# Designing a minibinder for a Bacteroidota N-acetyltransferase domain

The target is an N-acetyltransferase domain-containing protein from Bacteroidota.

Target sequence: MKEIPHEIRHNEKNMRFEVEEAGEVAHLEYRLYKGDMALMHTEVPSALEGKGVASALVKYAFAYAAAHHLPVMVYCPYVAAFIQRHPEYQAQVDTKNNRS

Starting binder: QSEAEDRAEFFVRNLPRRAEALLRRAEAGEKPTPEQLRMMGVYPEYYEAIVAYARREFRRRRQ

The two are predicted to dock like this:
Amino acid sequence: MKEIPHEIRHNEKNMRFEVEEAGEVAHLEYRLYKGDMALMHTEVPSALEGKGVASALVKYAFAYAAAHHLPVMVYCPYVAAFIQRHPEYQAQVDTKNNRS
Amino acid sequence: QSEAEDRAEFFVRNLPRRAEALLRRAEAGEKPTPEQLRMMGVYPEYYEAIVAYARREFRRRRQ
């Protein structure tokens, strides 16, 4: 079945991936650090909770990072929990442990 | 500077509220486990460096 799409904007100027629905904006902030994409913070307004918006933002960020050859650093607690539910993303994450 | 110092600087500069909260908890004597740190978005191997950097950085700003 086709998932309900969330239209994700890449706000490069503010280093955020964003979803806007009904005048509410959720976002995932990142920073670029020594060739890695560091996922810093996820913000979802209460009006957008329970709609899979945060999960969609994280999935998009991982896809973007993979397409641009950016290993992912996890500083966002939501992303940390997300990886526990979706361990296949671990290969893109925690490159220090994978390298040692 | 070392990898740990670079990572600590990055954390403190980009996540100052979280760095301050970690410092306050450390000053209160809290000793989070590695798993607690990971769920907080803190790499356990860099936790002590983050706290040390935050202590220096926030003391300097307060003076």

Every structure and binding outcome described here is computed, not measured.

## 1. D6Y and R7M

Problem: What do D6Y and R7M do to predicted affinity?

Solution: They reduce it sharply, leaving no reliable pose. In the starting binder, the current lead, first-helix residue Asp6 forms a salt bridge with target Lys34, while Arg7 rests against target Tyr33 and Met73. Tyrosine cannot supply that negative charge, though either replacement could be responsible.

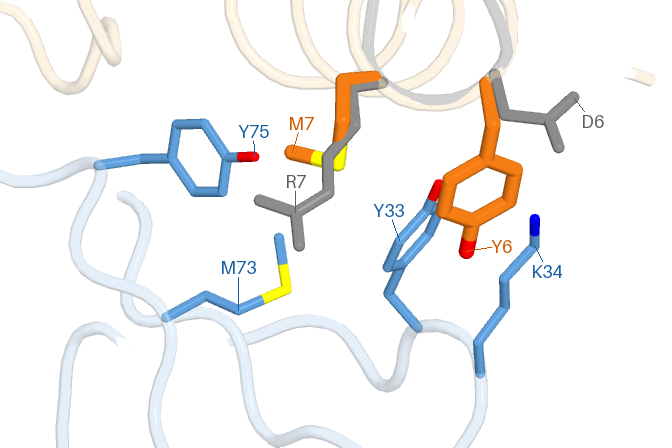
D6Y and R7M overlaid on the earlier pose near target Tyr33, Lys34 and Met73, with old side chains gray, new ones orange and target residues blue. These views use one predicted model apiece and draw its polar contacts as dashes; a bond that most other predictions lack is treated as absent in the text.

## 2. F10V and E35Q

Problem: Is F10V with E35Q a gain or a loss?

Solution: Seemingly a large loss, with no dependable pose predicted. The binder's Phe10 lies against target Arg31, Tyr33, Ala38, Met40 and Tyr75, a patch valine is probably too small to cover. Glutamine could, in principle, keep third-helix Glu35's hydrogen bond to target Gln84.

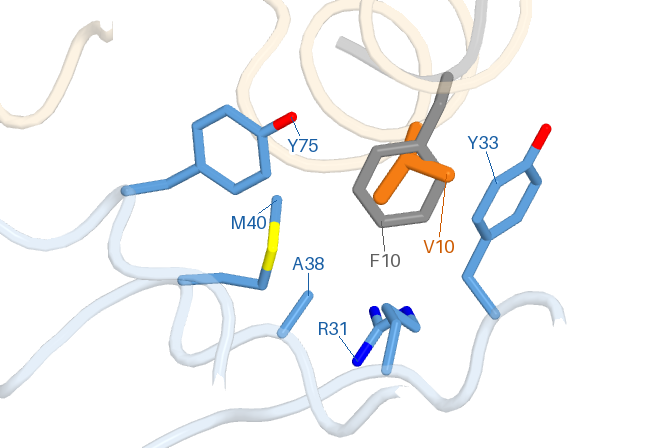
F10V beside target Arg31, Tyr33, Met40 and Tyr75.

## 3. D6L, F10I and N14Y

Problem: What's the verdict on D6L, F10I and N14Y?

Solution: Unfavourable: predicted binding is far weaker and the pose uncertain. These first-helix replacements remove the charge facing target Lys34, the ring at position 10 and the small amide that hydrogen-bonds to target Arg31. Their effects cannot be separated.

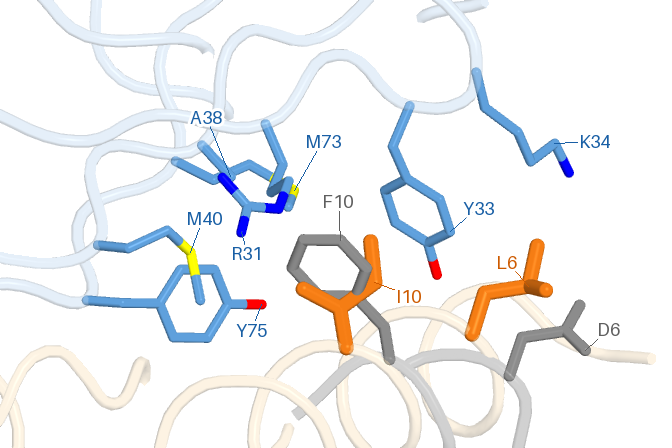
F10I and D6L near target Tyr33, Lys34 and Met40.

## 4. E3Q, R38M and Y46E

Problem: Do E3Q, R38M and Y46E cost us any binding?

Solution: No, predicted binding improves, and this design becomes the current lead. In the fourth helix, Tyr46 had no lasting contact, whereas Glu46 packs against target Tyr75 and hydrogen-bonds to it, plausibly accepting from its hydroxyl. Position 3 moves from grazing target Lys34 to resting on target Asn97. Met38, like the arginine before it, only brushes target Ala80. The credit belongs to the set.

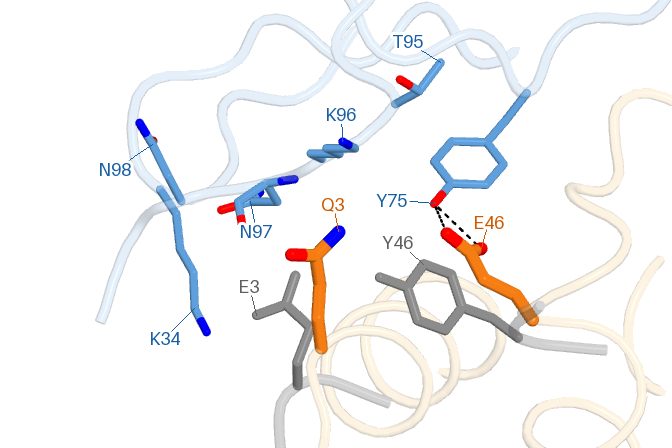
E3Q and Y46E near target Lys34, Tyr75 and Asn97.

## 5. R7M, Y43M and E46L

Problem: A colleague thinks R7M, Y43M and E46L together bind more poorly than the current lead. Is that so?

Solution: The prediction agrees, by a wide margin, and offers no trustworthy pose. The binder's loop residue Tyr43 hydrogen-bonds to the backbone of target Val74 and leans on target Tyr75. Methionine lacks its hydroxyl and leucine cannot reproduce Glu46's bond, so lost polar contacts may contribute, alongside the change at Arg7.

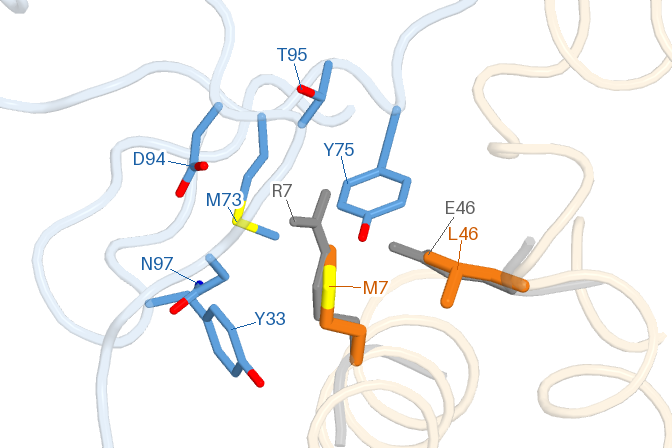
R7M and E46L overlaid on the earlier pose near target Tyr33, Met73 and Tyr75.

## 6. Q3F, D6Q and F10M

Problem: How do Q3F, D6Q and F10M affect affinity?

Solution: Predicted affinity falls steeply, and the placement is unreliable. Glutamine cannot form a salt bridge with target Lys34, and flexible methionine may poorly imitate Phe10's flat ring. Position 3 also brings a bulky ring to where glutamine met target Asn97.

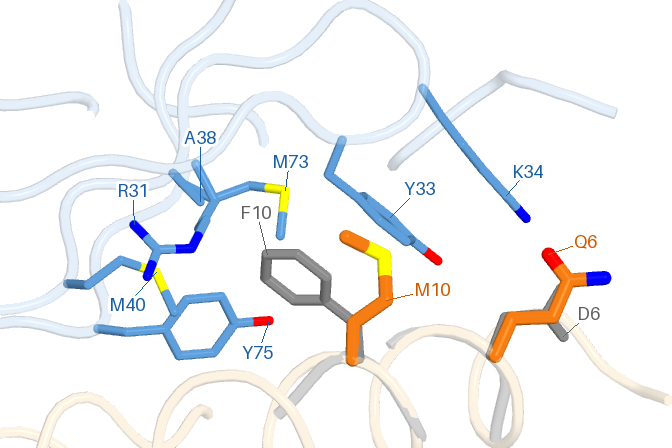
F10M and D6Q overlaid on the earlier pose near target Tyr33, Lys34 and Met40.

## 7. R13L and E46Y

Problem: Would you call R13L with E46Y a gain or a loss?

Solution: A heavy predicted loss, without a convincing pose. The binder's Arg13 has no regular target contact, and restoring Tyr46 removes the carboxylate bonded to target Tyr75. Yet the starting binder docks with Tyr46, so contacts alone do not explain so large a drop.

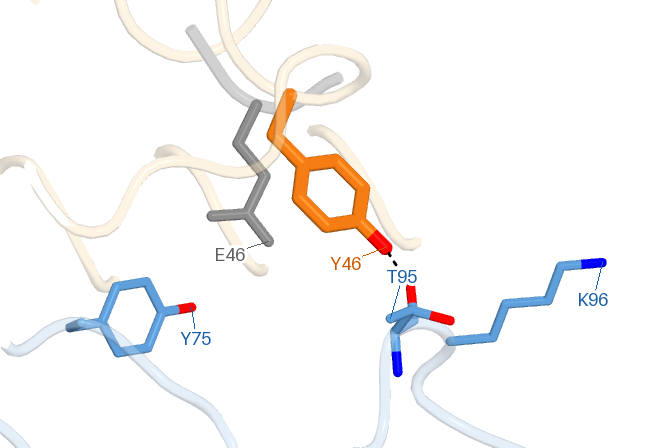
E46Y near target Tyr75, Thr95 and Lys96.

## 8. D6M and E46Y

Problem: What's the verdict on D6M with E46Y?

Solution: Unfavourable, with much weaker predicted binding in a different pose. Asp6 had a salt bridge to target Lys34 and a backbone hydrogen bond with target Tyr33. Met6 instead settles against target Arg31, Tyr33 and Met40, where Phe10 sits in the current lead, while Tyr46 finds no steady partner. The oily methionine may encourage a poorer docking arrangement.

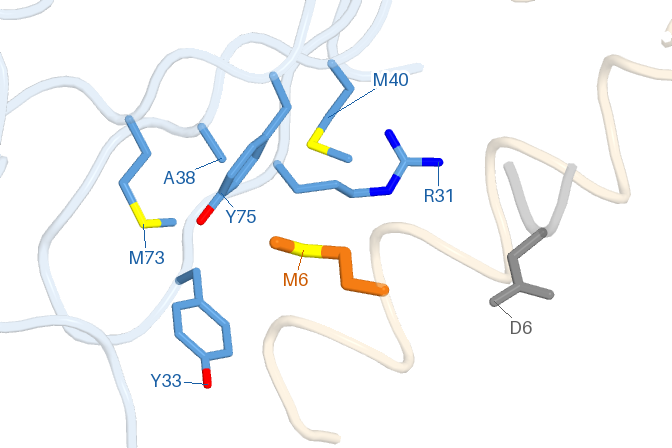
D6M, with the designs superimposed, near target Arg31, Tyr33 and Met40.

## 9. F11G and G41I

Problem: Do F11G and G41I cost us anything?

Solution: Yes, a great deal of predicted binding, and the pose becomes doubtful. Glycine removes the binder's Phe11 ring from target Tyr75 and tends to destabilize helices. The binder's loop residue Gly41 skims target Val74, Tyr75 and Pro77, where branched isoleucine may not fit.

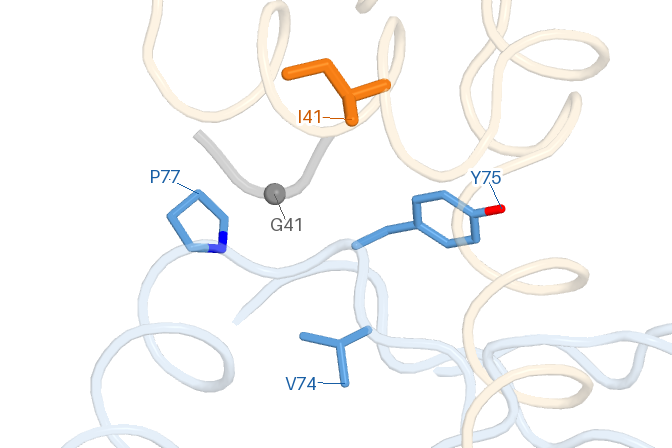
G41I overlaid on the earlier pose beside target Val74, Tyr75 and Pro77.

## 10. R18D and Y43M

Problem: Is it true that R18D with Y43M binds more poorly than the current lead?

Solution: Yes, far more poorly in the prediction, which settles on no firm pose. From the binder's second helix, Arg18 hydrogen-bonds to the backbone of target Met40 and Tyr75 and touches target Pro77. Short, negative aspartate cannot donate to backbone carbonyls, and Met43 also gives up the hydroxyl that reaches target Val74.

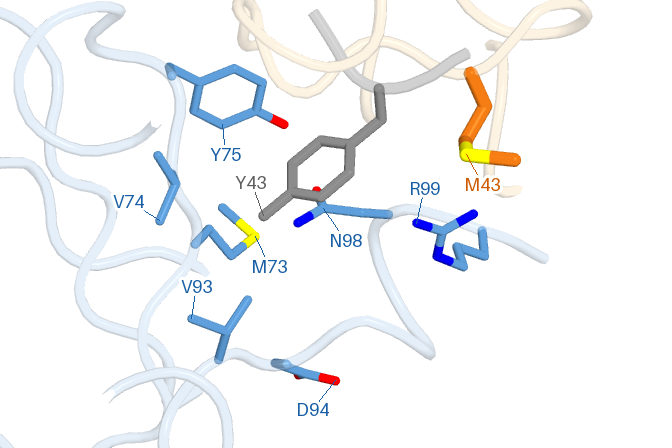
Y43M near target Met73, Val74 and Tyr75.

## 11. Q3E and Y43Q

Problem: What happens to affinity with Q3E and Y43Q?

Solution: Predicted affinity stays about level, so the current lead is kept. Gln43 loses the contacts with target Val74 and Tyr75 and only grazes target Thr95. The binder's Glu46 also lets go of Tyr75. Meanwhile, Glu3 trades target Asn97 for a hydrogen bond to target Tyr33 and a salt bridge with target Lys34. The binder's Leu15 and Met39 gain packing on target Tyr75 and Ala80, respectively. Gains and losses apparently balance.

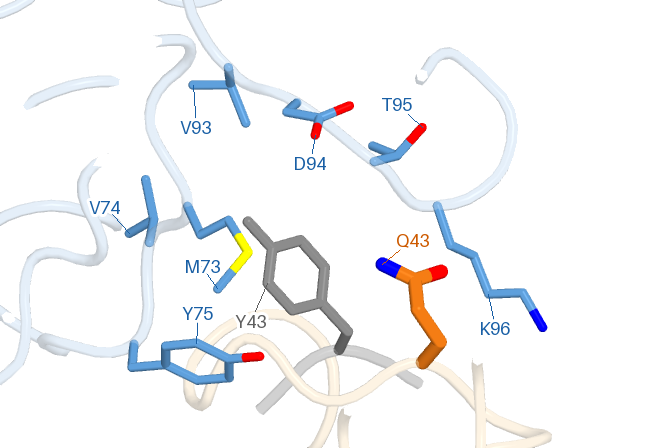
Y43Q near target Val74, Tyr75 and Thr95.

## 12. R7K, Y43F and E45P

Problem: Is the combination R7K, Y43F and E45P a gain or a loss?

Solution: Seemingly a large loss, with the binder modelled in another pose. Position 7 leaves target Tyr33 and Met73 for target Met15, and Phe43, lacking a hydroxyl, moves to target Arg31 and Tyr33. Pro45 loses a faint contact with target Thr95 and may constrain the fourth helix. Even conservative-looking replacements can accompany a wholesale shift.

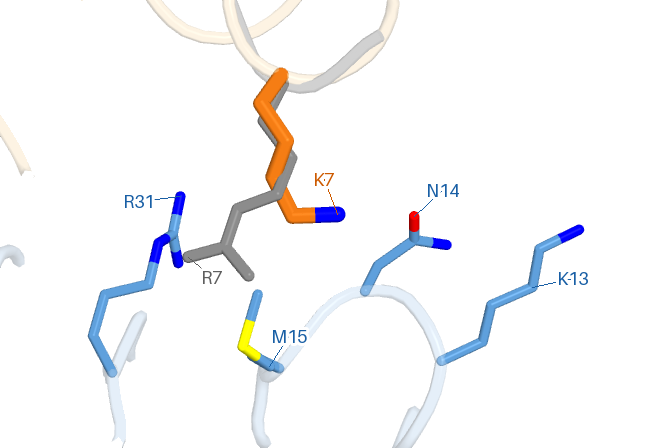
R7K, with the designs superimposed, near target Met15 and Arg31.

## 13. F10W, N14D and R18S

Problem: How should we judge F10W, N14D and R18S?

Solution: Unfavourably: predicted binding is much weaker, with no secure pose. Aspartate at 14 might suit target Arg31, but tryptophan may crowd Phe10's site, and serine is probably too short to make Arg18's bonds to the target backbone.

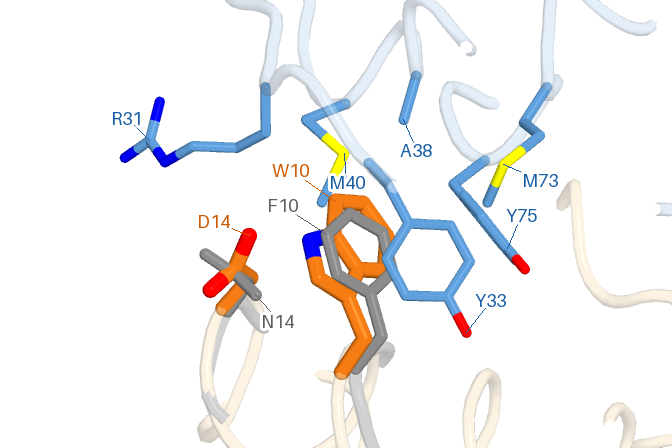
F10W and N14D overlaid on the earlier pose near target Arg31, Tyr33 and Met40.

## 14. Q3K, F10H and R18L

Problem: Is there a price for Q3K, F10H and R18L?

Solution: Yes, a steep predicted one, and the docking is uncertain. Histidine offers a smaller, more polar ring to the patch around target Met40, and leucine cannot make Arg18's hydrogen bonds. Lys3 may also repel target Lys34.

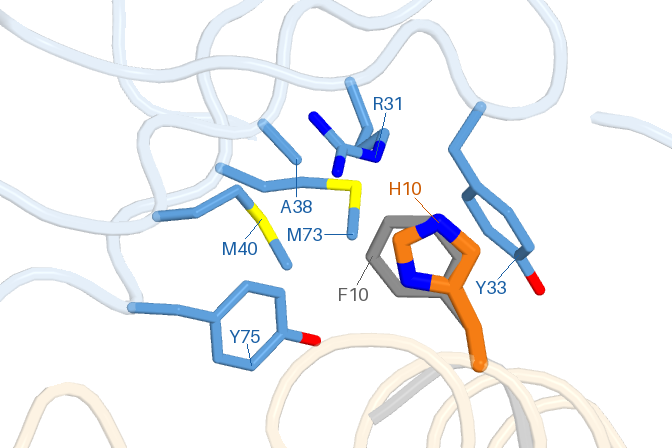
F10H overlaid on the earlier pose near target Tyr33, Met40 and Tyr75.

## 15. F11M and Y43W

Problem: Suppose a colleague expects F11M with Y43W to weaken binding. Do you agree?

Solution: Yes, the predicted drop is large, and no credible pose emerges. The binder's Phe11 and Tyr43 both pack against target Tyr75. Methionine removes one ring and tryptophan enlarges the other, perhaps spoiling the fit.

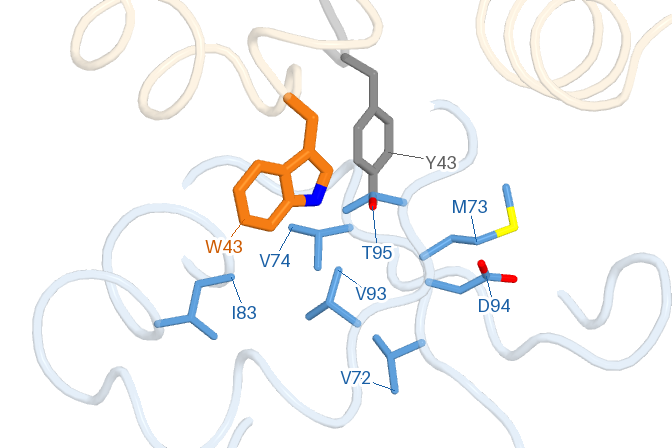
Y43W near target Val72, Met73 and Val74.

## 16. D6E and M38F

Problem: What do D6E and M38F do to affinity?

Solution: They raise predicted affinity, making this design the current lead. Glu6 keeps the salt bridge with target Lys34, though the backbone hydrogen bond with target Tyr33 is gone. Where Met38 merely brushed target Ala80, Phe38 packs against both Ala80 and Gln84. Its broad ring plausibly covers that target helix better, but neither replacement is tested alone.

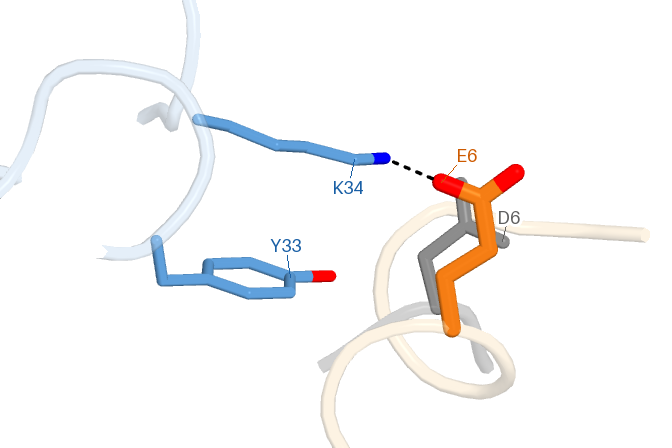
D6E beside target Tyr33 and Lys34.

## 17. F10Y and N14L

Problem: Do F10Y and N14L amount to a gain or a loss?

Solution: Seemingly a severe loss, with no well-defined pose predicted. Tyrosine adds a hydroxyl that Phe10's largely nonpolar site may not accommodate, while leucine forfeits Asn14's hydrogen bond to target Arg31. Either could matter.

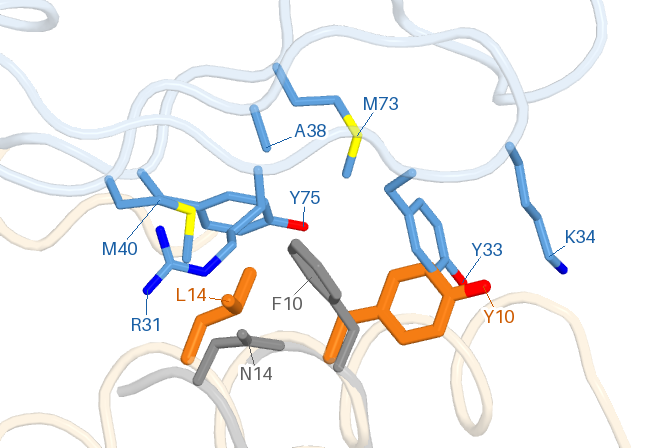
F10Y and N14L overlaid on the earlier pose near target Arg31, Tyr33 and Met40.

## 18. R18L and Y43V

Problem: What's the verdict on R18L with Y43V?

Solution: Unfavourable, with far weaker predicted binding and an unresolved pose. Neither new side chain can hydrogen-bond, so Arg18's links to the backbone of target Met40 and Tyr75, and Tyr43's to target Val74, presumably disappear together.

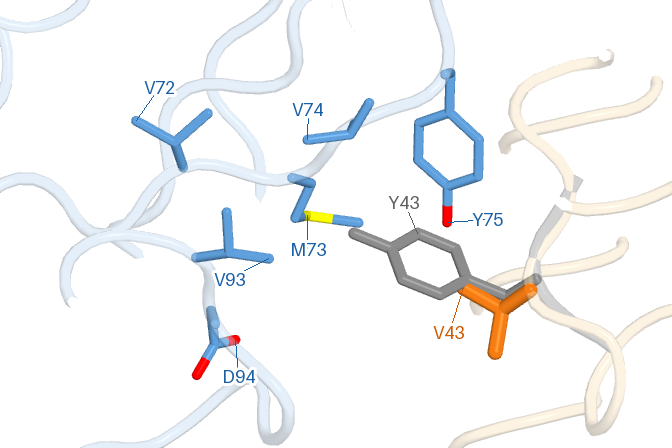
Y43V overlaid on the earlier pose near target Met73, Val74 and Tyr75.

## What this target wants

The best design is design 16, carrying E3Q, D6E, R38F and Y46E relative to the start. Its predicted binding is far better than the starting binder's, and its interface is confidently modelled.

Final binder: QSQAEERAEFFVRNLPRRAEALLRRAEAGEKPTPEQLFMMGVYPEEYEAIVAYARREFRRRRQ

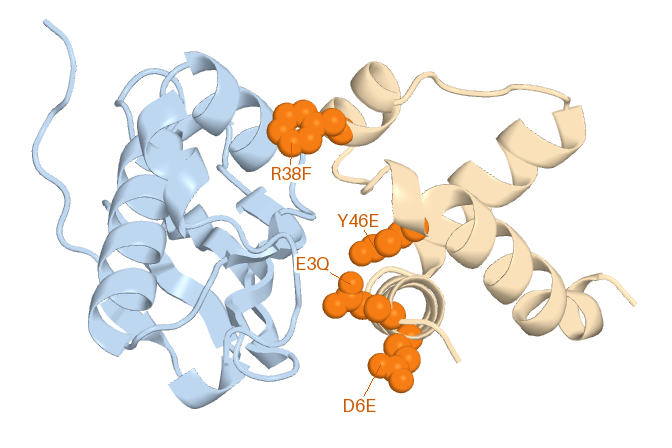
The final complex, with the target pale blue, the binder pale orange and side chains that differ from the start as orange spheres.

The predictions favor phenylalanine at binder position 10, against target Arg31, Tyr33, Ala38, Met40 and Tyr75, with hydrophobic support from Phe11 and Leu15. Around it they favor an acid at 6 for target Lys34, Asn14 for target Arg31, and long, hydrogen-bonding Arg18 for the target backbone. The binder's Arg7, Tyr43 and Glu46 converge on target Tyr75, although the contacts of the last two can apparently be traded for others. Bulky, nonpolar Phe38 and Met39 cover the target helix at Ala80, Ala81 and Gln84.

The predictions discourage replacing Phe10 or Arg18, removing the charge at 6, and swapping hydrogen-bonding side chains for oily ones. Because every design changes several residues, these preferences remain inferences from combinations.